The binder covered a patch of an N-acetyltransferase domain-containing protein from Actinomycetes, a surface made of exposed strands and the loops around them, with acidic side chains scattered among hydrophobic ones. Every structure and binding effect described here came from a prediction model, not from an experiment.

Target sequence: MTLRPLVASDVDELERLHADPEVMRHLDPAPVERYLTGGFHAARENRTGRWLGWFELADAGNGDWELGYRLHRDCWGSGYATEGATALVEHAFTACGAQRVVATTMTVNTGSRRVLEKCGLRYVRTVFLDWDDPLPGAEHGDVEYALSRQEWESA

Starting binder, a helical chain of 81 residues: MDYDRLLAAFREHARAVREGRPPPASPEDVERAKAFLRTLPRDMRRKFFFIYVREVGPSRDPQDAFIDAFARFVLRNFLDR

This is the structural model for those sequences.
């Protein structure tokens, strides 16, 4: 796949992704401009040029870079998330000066956790938040995963 | 809720963080911050959560971690571009 920063010409594709109720189940998107300035990347399949979704690699301060992704429903379980996330991990360390790549997901999101593990990120901690919008499974907290530059260089 | 008034209440917290100082924390500030987060889309609240996970730790008071994370969240997402 090819990854490039989201730009204004991606807005129709972004809105189409966010209109899918299965992709956005229990979620609601930020204003569009947040995705155009927040380290989000459009993912395209090389063979077909198909717009697959977005990946995030964002400067989170103190040498940390945030990794995230959201793909069209028919892309789930096909290896696309691992491919794009692995490419961004490499980009973070080779081009962005990252000291650590960090990602968070719900504890019960075993699919996302498997992708992070395949990309070389390791479990750091489970954190519980007491705030008002319980999602199914939120009672089990959220997990932080990370990969340091030193760990990445030793692999 | 008056969005601009709520952000104004946290401008000094964001300033403290920008200057490398700990923001003051109180139970009232925590409840105001939770109320503000509740008005945001879930993709925005996940940005706060990402910051909070990195601030929490066994040697840190949870209220201090929460307010510091919220001040950083406000600074990054509403005051700095």
């Amino acid at each position: 796949m090819t990854l490039r920063p989201l730009v204004a010409s991606d807005v129709d594709e972004l809105e189409r992704l966010h209109a899918d109720p299965e992709v956005m189940r229990h979620l609601d998107p930020a204003p569009v401009e947040r995705y155009l300035t927040g380290g989000f990347h459009a993912a395209r399949e090389n063979r077909t040029g198909r717009w697959l979704g977005w990946f995030e690699l964002a400067d989170a301060g103190n040498g940390d870079w945030e990794l995230g992704y959201r793909l069209h429903r028919d892309c789930w379980g096909s290896g696309y998330a691992t491919e794009g996330a692995t490419a961004l991990v490499e980009h973070a360390f080779t081009a962005c000066g990252a000291q650590r790549v960090v990602a968070t997901t719900m504890t019960v999101n075993t699919g996302s956790r498997r992708v992070l593990e395949k990309c070389g990120l390791r479990y750091v901690r489970t954190v519980f938040l007491d705030w008002d919008d319980p999602l199914p499974g939120a009672e089990h907290g959220d997990v932080e995963y990370a990969l340091s530059r030193q760990e990445w260089e030793s692999a | 809720m008056d969005y601009d008034r709520l952000l104004a209440a946290f401008r000094e917290h964001a300033r403290a963080v920008r200057e490398g100082r700990p923001p003051p924390a109180s139970p009232e500030d925590v409840e105001r911050a939770k109320a503000f987060l509740r008005t945001l889309p879930r993709d925005m609240r996940r940005k706060f959560f990402f910051i909070y996970v990195r601030e929490v730790g066994p040697s840190r008071d949870p209220q201090d971690a929460f307010i510091d994370a919220f001040a950083r969240f406000v600074l990054r997402n509403f005051l700095d571009r």

Each design was built on the template, meaning the best design so far, which at first was the starting binder.

The first design combined F48L, V53Q and R54L in binder helix 3. F48 had rested on target W131, V53 had touched target T104, V127 and E144, and R54 had formed a salt bridge with target D64. By the model's reckoning, this variant was a far weaker binder than the template. It could not be placed reliably, so no contacts were available to explain the loss.

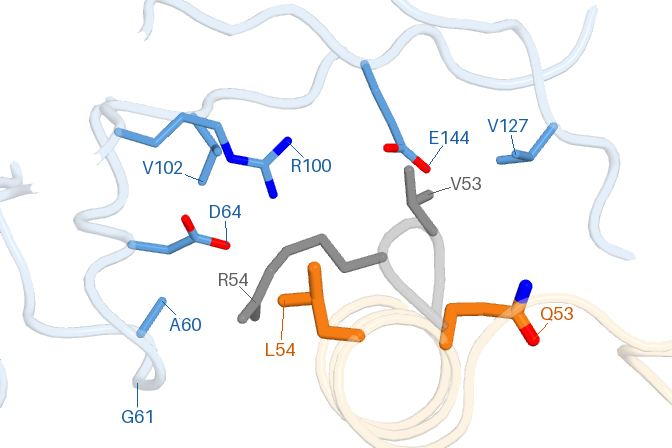
R54L and V53Q, with old side chains in gray, new ones in orange and target residues, including D64, V127 and E144, in blue. These views use one predicted model apiece and draw its polar contacts as dashes; only those that persist from model to model count as bonds in the text.

R46H, F50S and V56E altered the same helix. R46 had paired with target D142, F50 had covered target A60, E66, V102 and T104, and V56 had met target R125 and V127. When it came to these replacements, predicted binding got worse. The binder shifted, and H46 hydrogen-bonded to target D142, but S50 only grazed target E144 and E56 found no lasting partner. Losing the ring over the strands may have contributed.

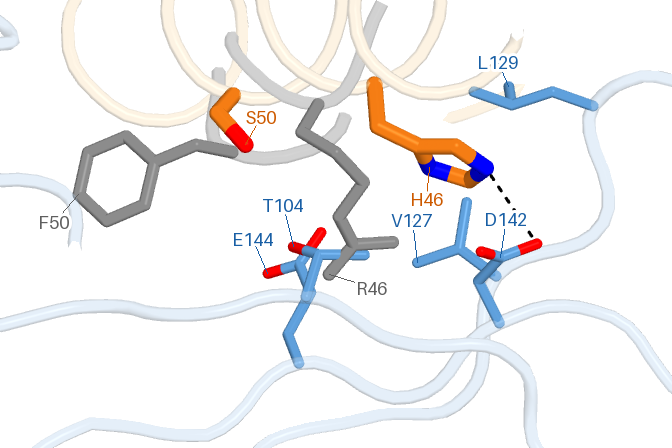
R46H and F50S near target T104, D142 and E144, with the old binder overlaid on the new pose.

Next came K34H, R42V and M44E. Binder K34 had hydrogen-bonded to the target's D130 backbone, R42 had engaged target H26, L27, D28 and L135, and M44 had leaned on target A30 and R34. With these included, the binder was expected to fall far short of the template. No trustworthy pose emerged, leaving the cause open.

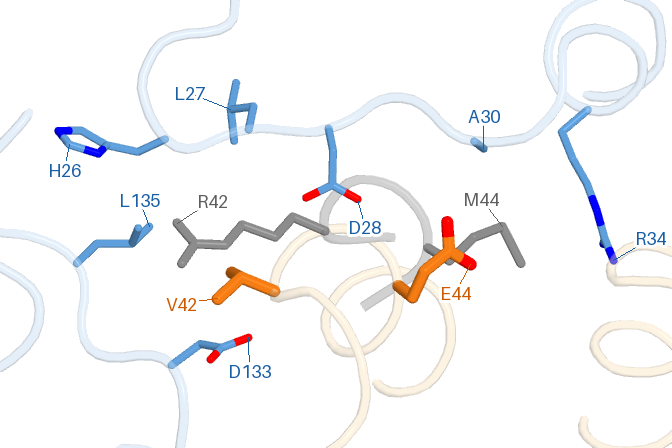
R42V and M44E, laid onto the earlier pose beside target D28, R34 and L135.

Another design carried K34R, R42H and V56N, at positions that had contacted target D130, D28 and V127, respectively. Under these replacements, modelled affinity moved upward, and this became the template. In a shifted pose, H42 hydrogen-bonded to target D28 and the D133 backbone, while binder Y3 and R11 reached the target. Binder R34 made only glancing contact, and N56 nothing steady. Histidine may have suited the gap between the two acidic loops, though its effect was not isolated.

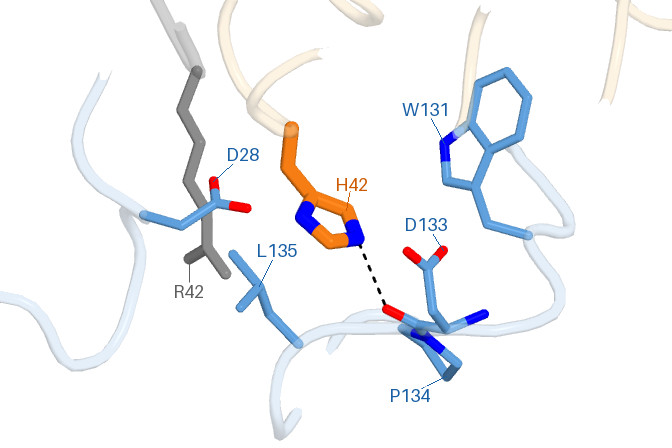
R42H among target D28, D133 and L135, with the old binder overlaid on the new pose.

M44I, F49A and Q63F followed. M44 had touched target R34, F49 had lain on target V127 and L129, and Q63, in helix 4, had met target L129 and D130. After these changes, the binder was predicted to hold more loosely. I44 kept its partner, A49 no longer reached target V127, and F63 made no stable contact. Thinner hydrophobic coverage was one possible cause.

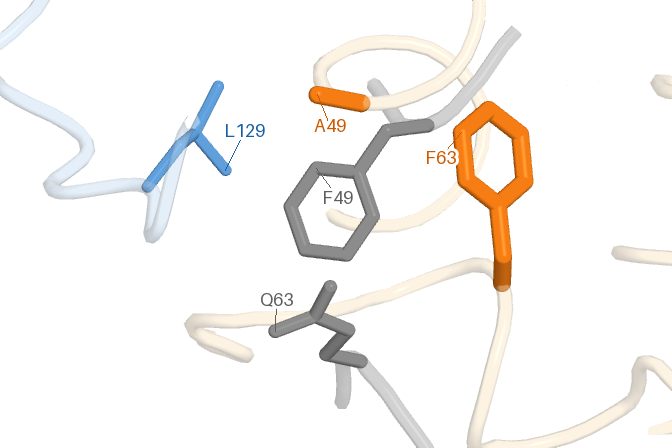
Q63F and F49A near target L129, with the old binder overlaid on the new pose.

R45Q replaced a helix 3 arginine that had lain against target W131 and paired with target D133. The model judged this variant a weaker binder than the template. Glutamine still touched the tryptophan but could not form the salt bridge, suggesting that positive charge mattered beside this acidic loop.

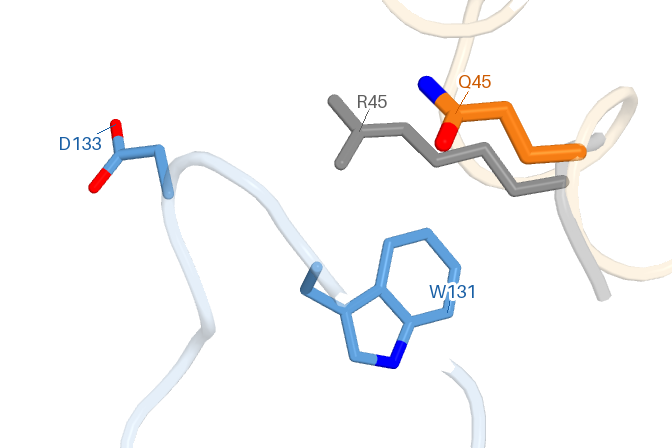
R45Q beside target W131 and D133.

R54I changed an arginine that, in this template, paired with target E144 while sitting near the like charge of target R100. With isoleucine there, computed binding got worse. I54 touched the glutamate without balancing its charge. The salt bridge apparently outweighed any relief from repulsion.

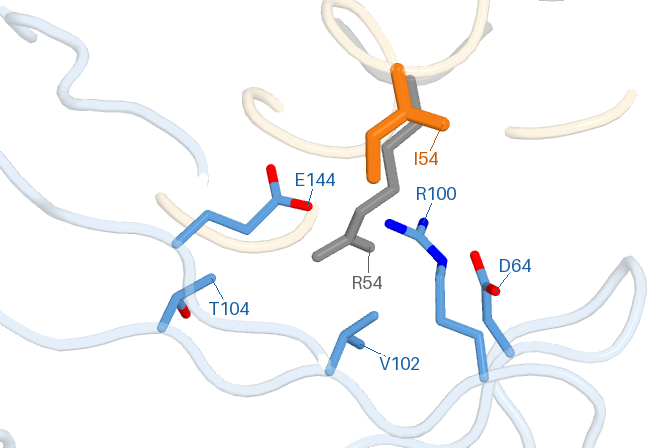
R54I near target R100, V102 and E144.

R34D and R38W in helix 2 came with E55F in helix 3. Binder R34 had brushed target D130 and W131, R38 had paired with target D132 and D133, and E55 had hydrogen-bonded to target N62. Carrying all three, the binder was predicted to underperform the template by a wide margin. W38 lay on target W131 and D132, F55 touched target N62, and D34 had no steady partner. Trading positive charge for negative near an acidic loop probably contributed.

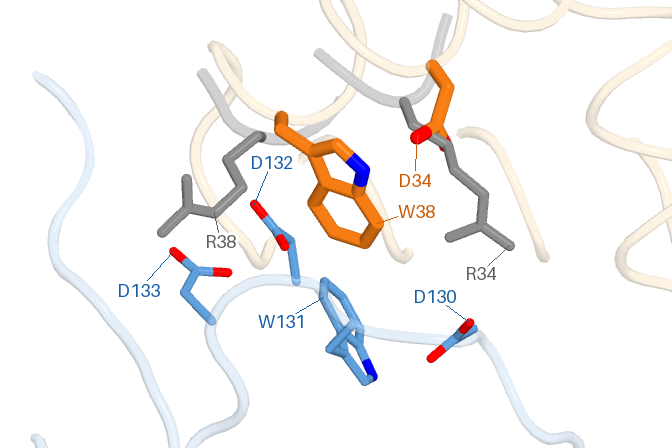
R38W and R34D beside target D130, W131, D132 and D133.

R54K put lysine in place of the arginine paired with target E144. Under this replacement, predicted affinity moved downward. K54 formed salt bridges with target D64 and E144, so charge alone seemed insufficient. Arginine's longer reach and broad tip may have positioned the binder better, since binder R38 also lost its hold on target D133.

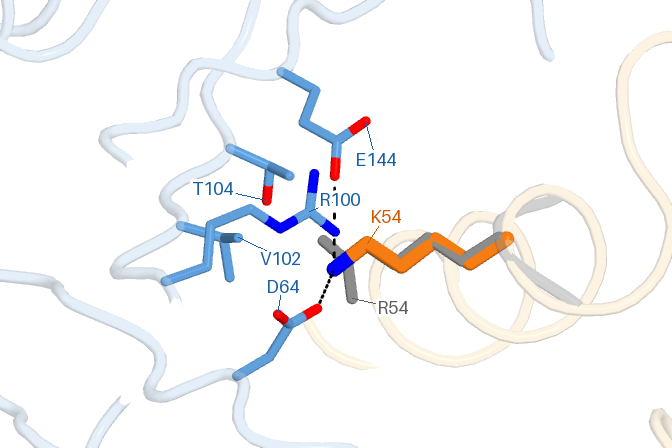
R54K near target D64, R100 and E144.

R54L exchanged that same partner of target E144 for leucine. Afterward, the modelled binder held far more loosely. L54 merely skimmed target D64 and R100. A hydrophobic side chain likely suited this charged spot poorly, though the contacts did not clearly explain why leucine fared worse than isoleucine.

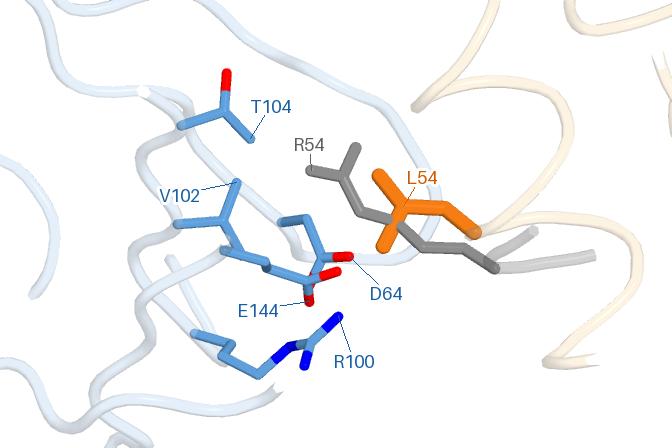
R54L near target D64, R100 and E144.

Q63F was then made alone. The glutamine had touched target L129 and hydrogen-bonded to the target's D130 backbone. By the model's estimate, this variant was a stronger binder, and it became the template. F63 now lay across target L129, D130 and W131, and binder H42 and F66 also met that tryptophan. The ring plausibly covered the loop's hydrophobic side chains better, a fit it had not found alongside M44I and F49A.

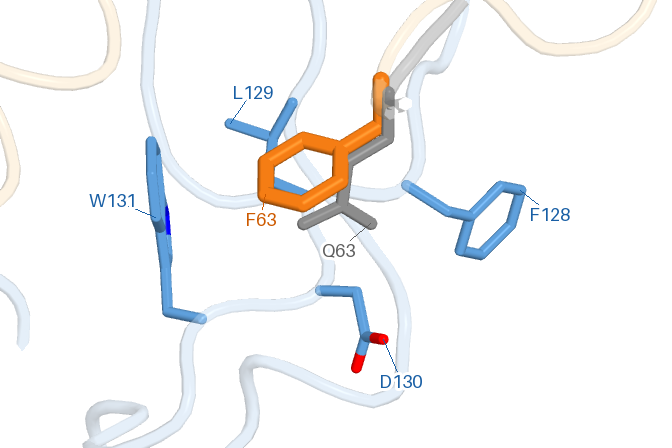
Q63F beside target L129, D130 and W131.

R38G, F50Y and F63K came together. R38 had paired with target D132, F50 had covered target T104, R125, V127 and E144, and F63 had spanned target L129 to W131. With this trio, predicted binding got much worse. Y50 kept most of its neighbours, but G38 scarcely reached target D133 and K63 touched only target D130. The lost salt bridge and hydrophobic cover could both have mattered.

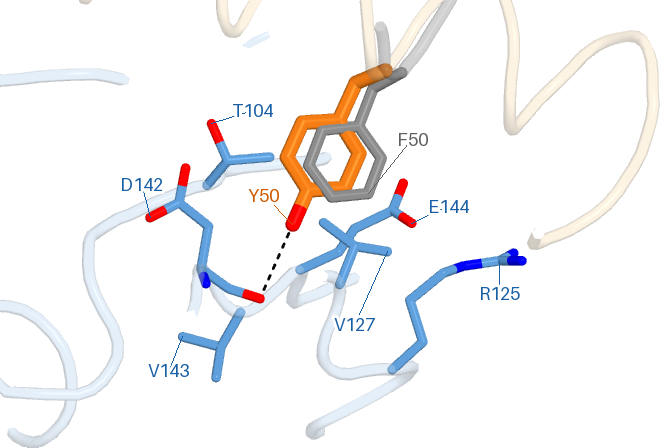
F50Y among target T104, R125, V127 and E144.

K47Y replaced a helix 3 lysine that had formed salt bridges with target E56 and E66. With tyrosine included, the binder was expected to trail the template. Y47 hydrogen-bonded to the first glutamate and rested on the second, but a neutral ring was probably a poor substitute for a positive charge between acids.

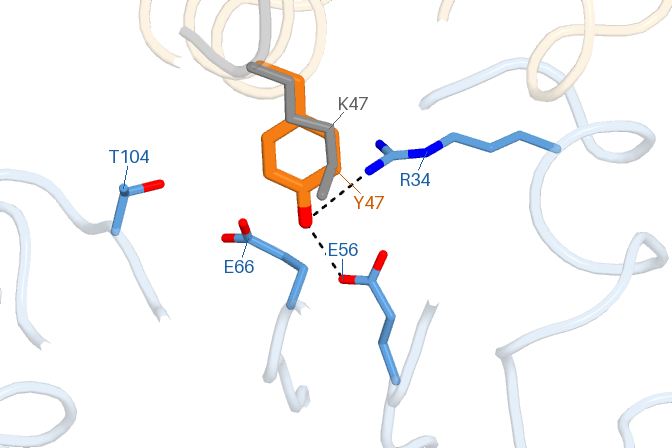
K47Y beside target E56 and E66.

The next design combined H42R, F49A and F63M. H42 had linked target D28 and D133, F49 had touched target V127 and L129, and F63 had covered target L129 to W131. Under these replacements, computed affinity hardly moved, and the template stayed. R42 formed salt bridges with both aspartates, A49 touched target L129 and W131, and M63 kept the phenylalanine's partners. Each change may have been tolerated, or gains may have offset losses.

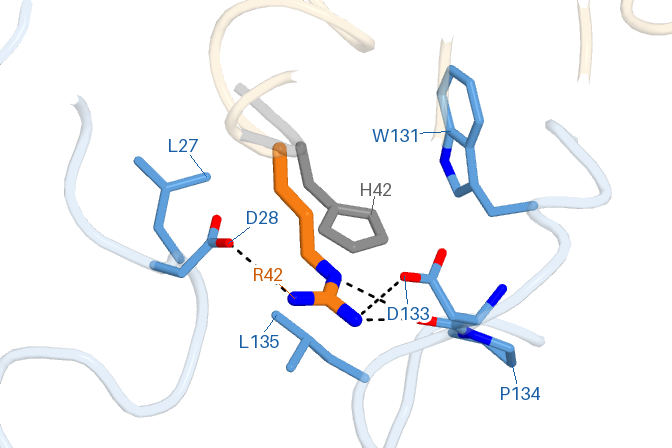
H42R among target D28, D133 and L135.

L7F in helix 1 was joined by D43R and R54P. L7 had grazed target R34, D43 had sat against target L27 near D28, and R54 had contacted target V102 and E144. After these changes, the predicted grip was far looser, with no dependable pose. Proline can disrupt a helix and could not supply the salt bridge, but its share of the loss remained unknown.

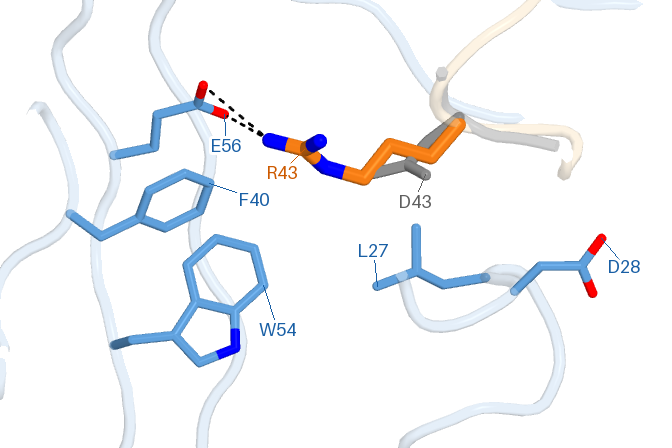
D43R near target L27, D28 and E56.

P22V, V53L and F63M were made together. P22, in a loop, had no regular target contact, V53 had just reached target R125, and F63 had lain on target L129, D130 and W131. The model rated this variant a stronger binder than the template, and it was kept. L53 settled against target R125, M63 retained the loop contacts, and V22 had no steady partner. Binder D2 and Y3 gained contacts with target T37. Leucine's extra reach may have helped, but no replacement was tested alone.

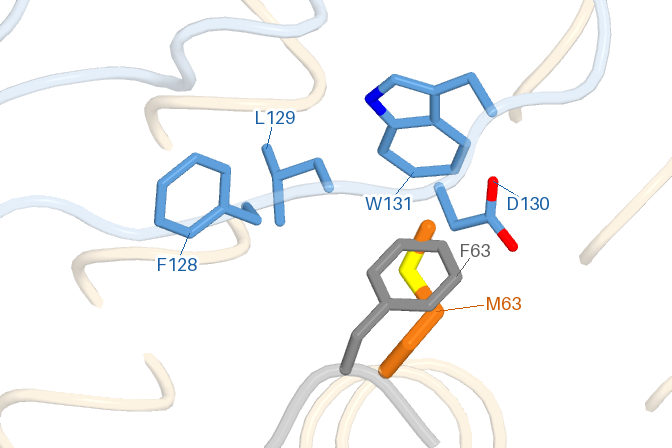
F63M beside target L129, D130 and W131.

That design was the best overall, predicted to bind far better than the start and with a confidently modelled interface. It carried P22V, K34R, R42H, V53L, V56N and Q63M.

Final sequence: MDYDRLLAAFREHARAVREGRVPPASPEDVERARAFLRTLPHDMRRKFFFIYLRENGPSRDPMDAFIDAFARFVLRNFLDR

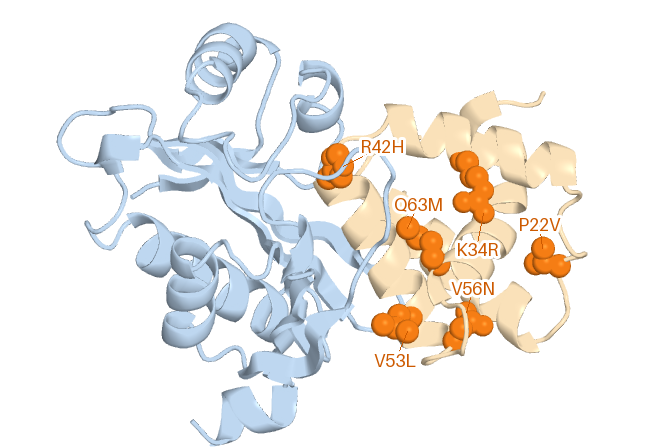
The final complex, with the target in pale blue, the binder in pale orange and side chains that differ from the start as orange spheres.

Against this target, the predictions favored an interface carried by binder helix 3, with positive side chains facing the target's acids. The firmest evidence came from single replacements, which supported binder R45 at target D133, K47 at target E56 and E66, and R54 at target E144, where even lysine fell short. Combined replacements more tentatively supported binder R38 and R46, and histidine or arginine at position 42.

The predictions also favored hydrophobic cover: phenylalanine or methionine at binder position 63 over target L129 and W131 and, less certainly, F50 and L53 over the strands. They argued against neutralizing binder positions 45, 47 or 54, and suggested avoiding an acid beside the target's aspartate-rich loop, a small polar residue at binder position 50, or lysine at 63.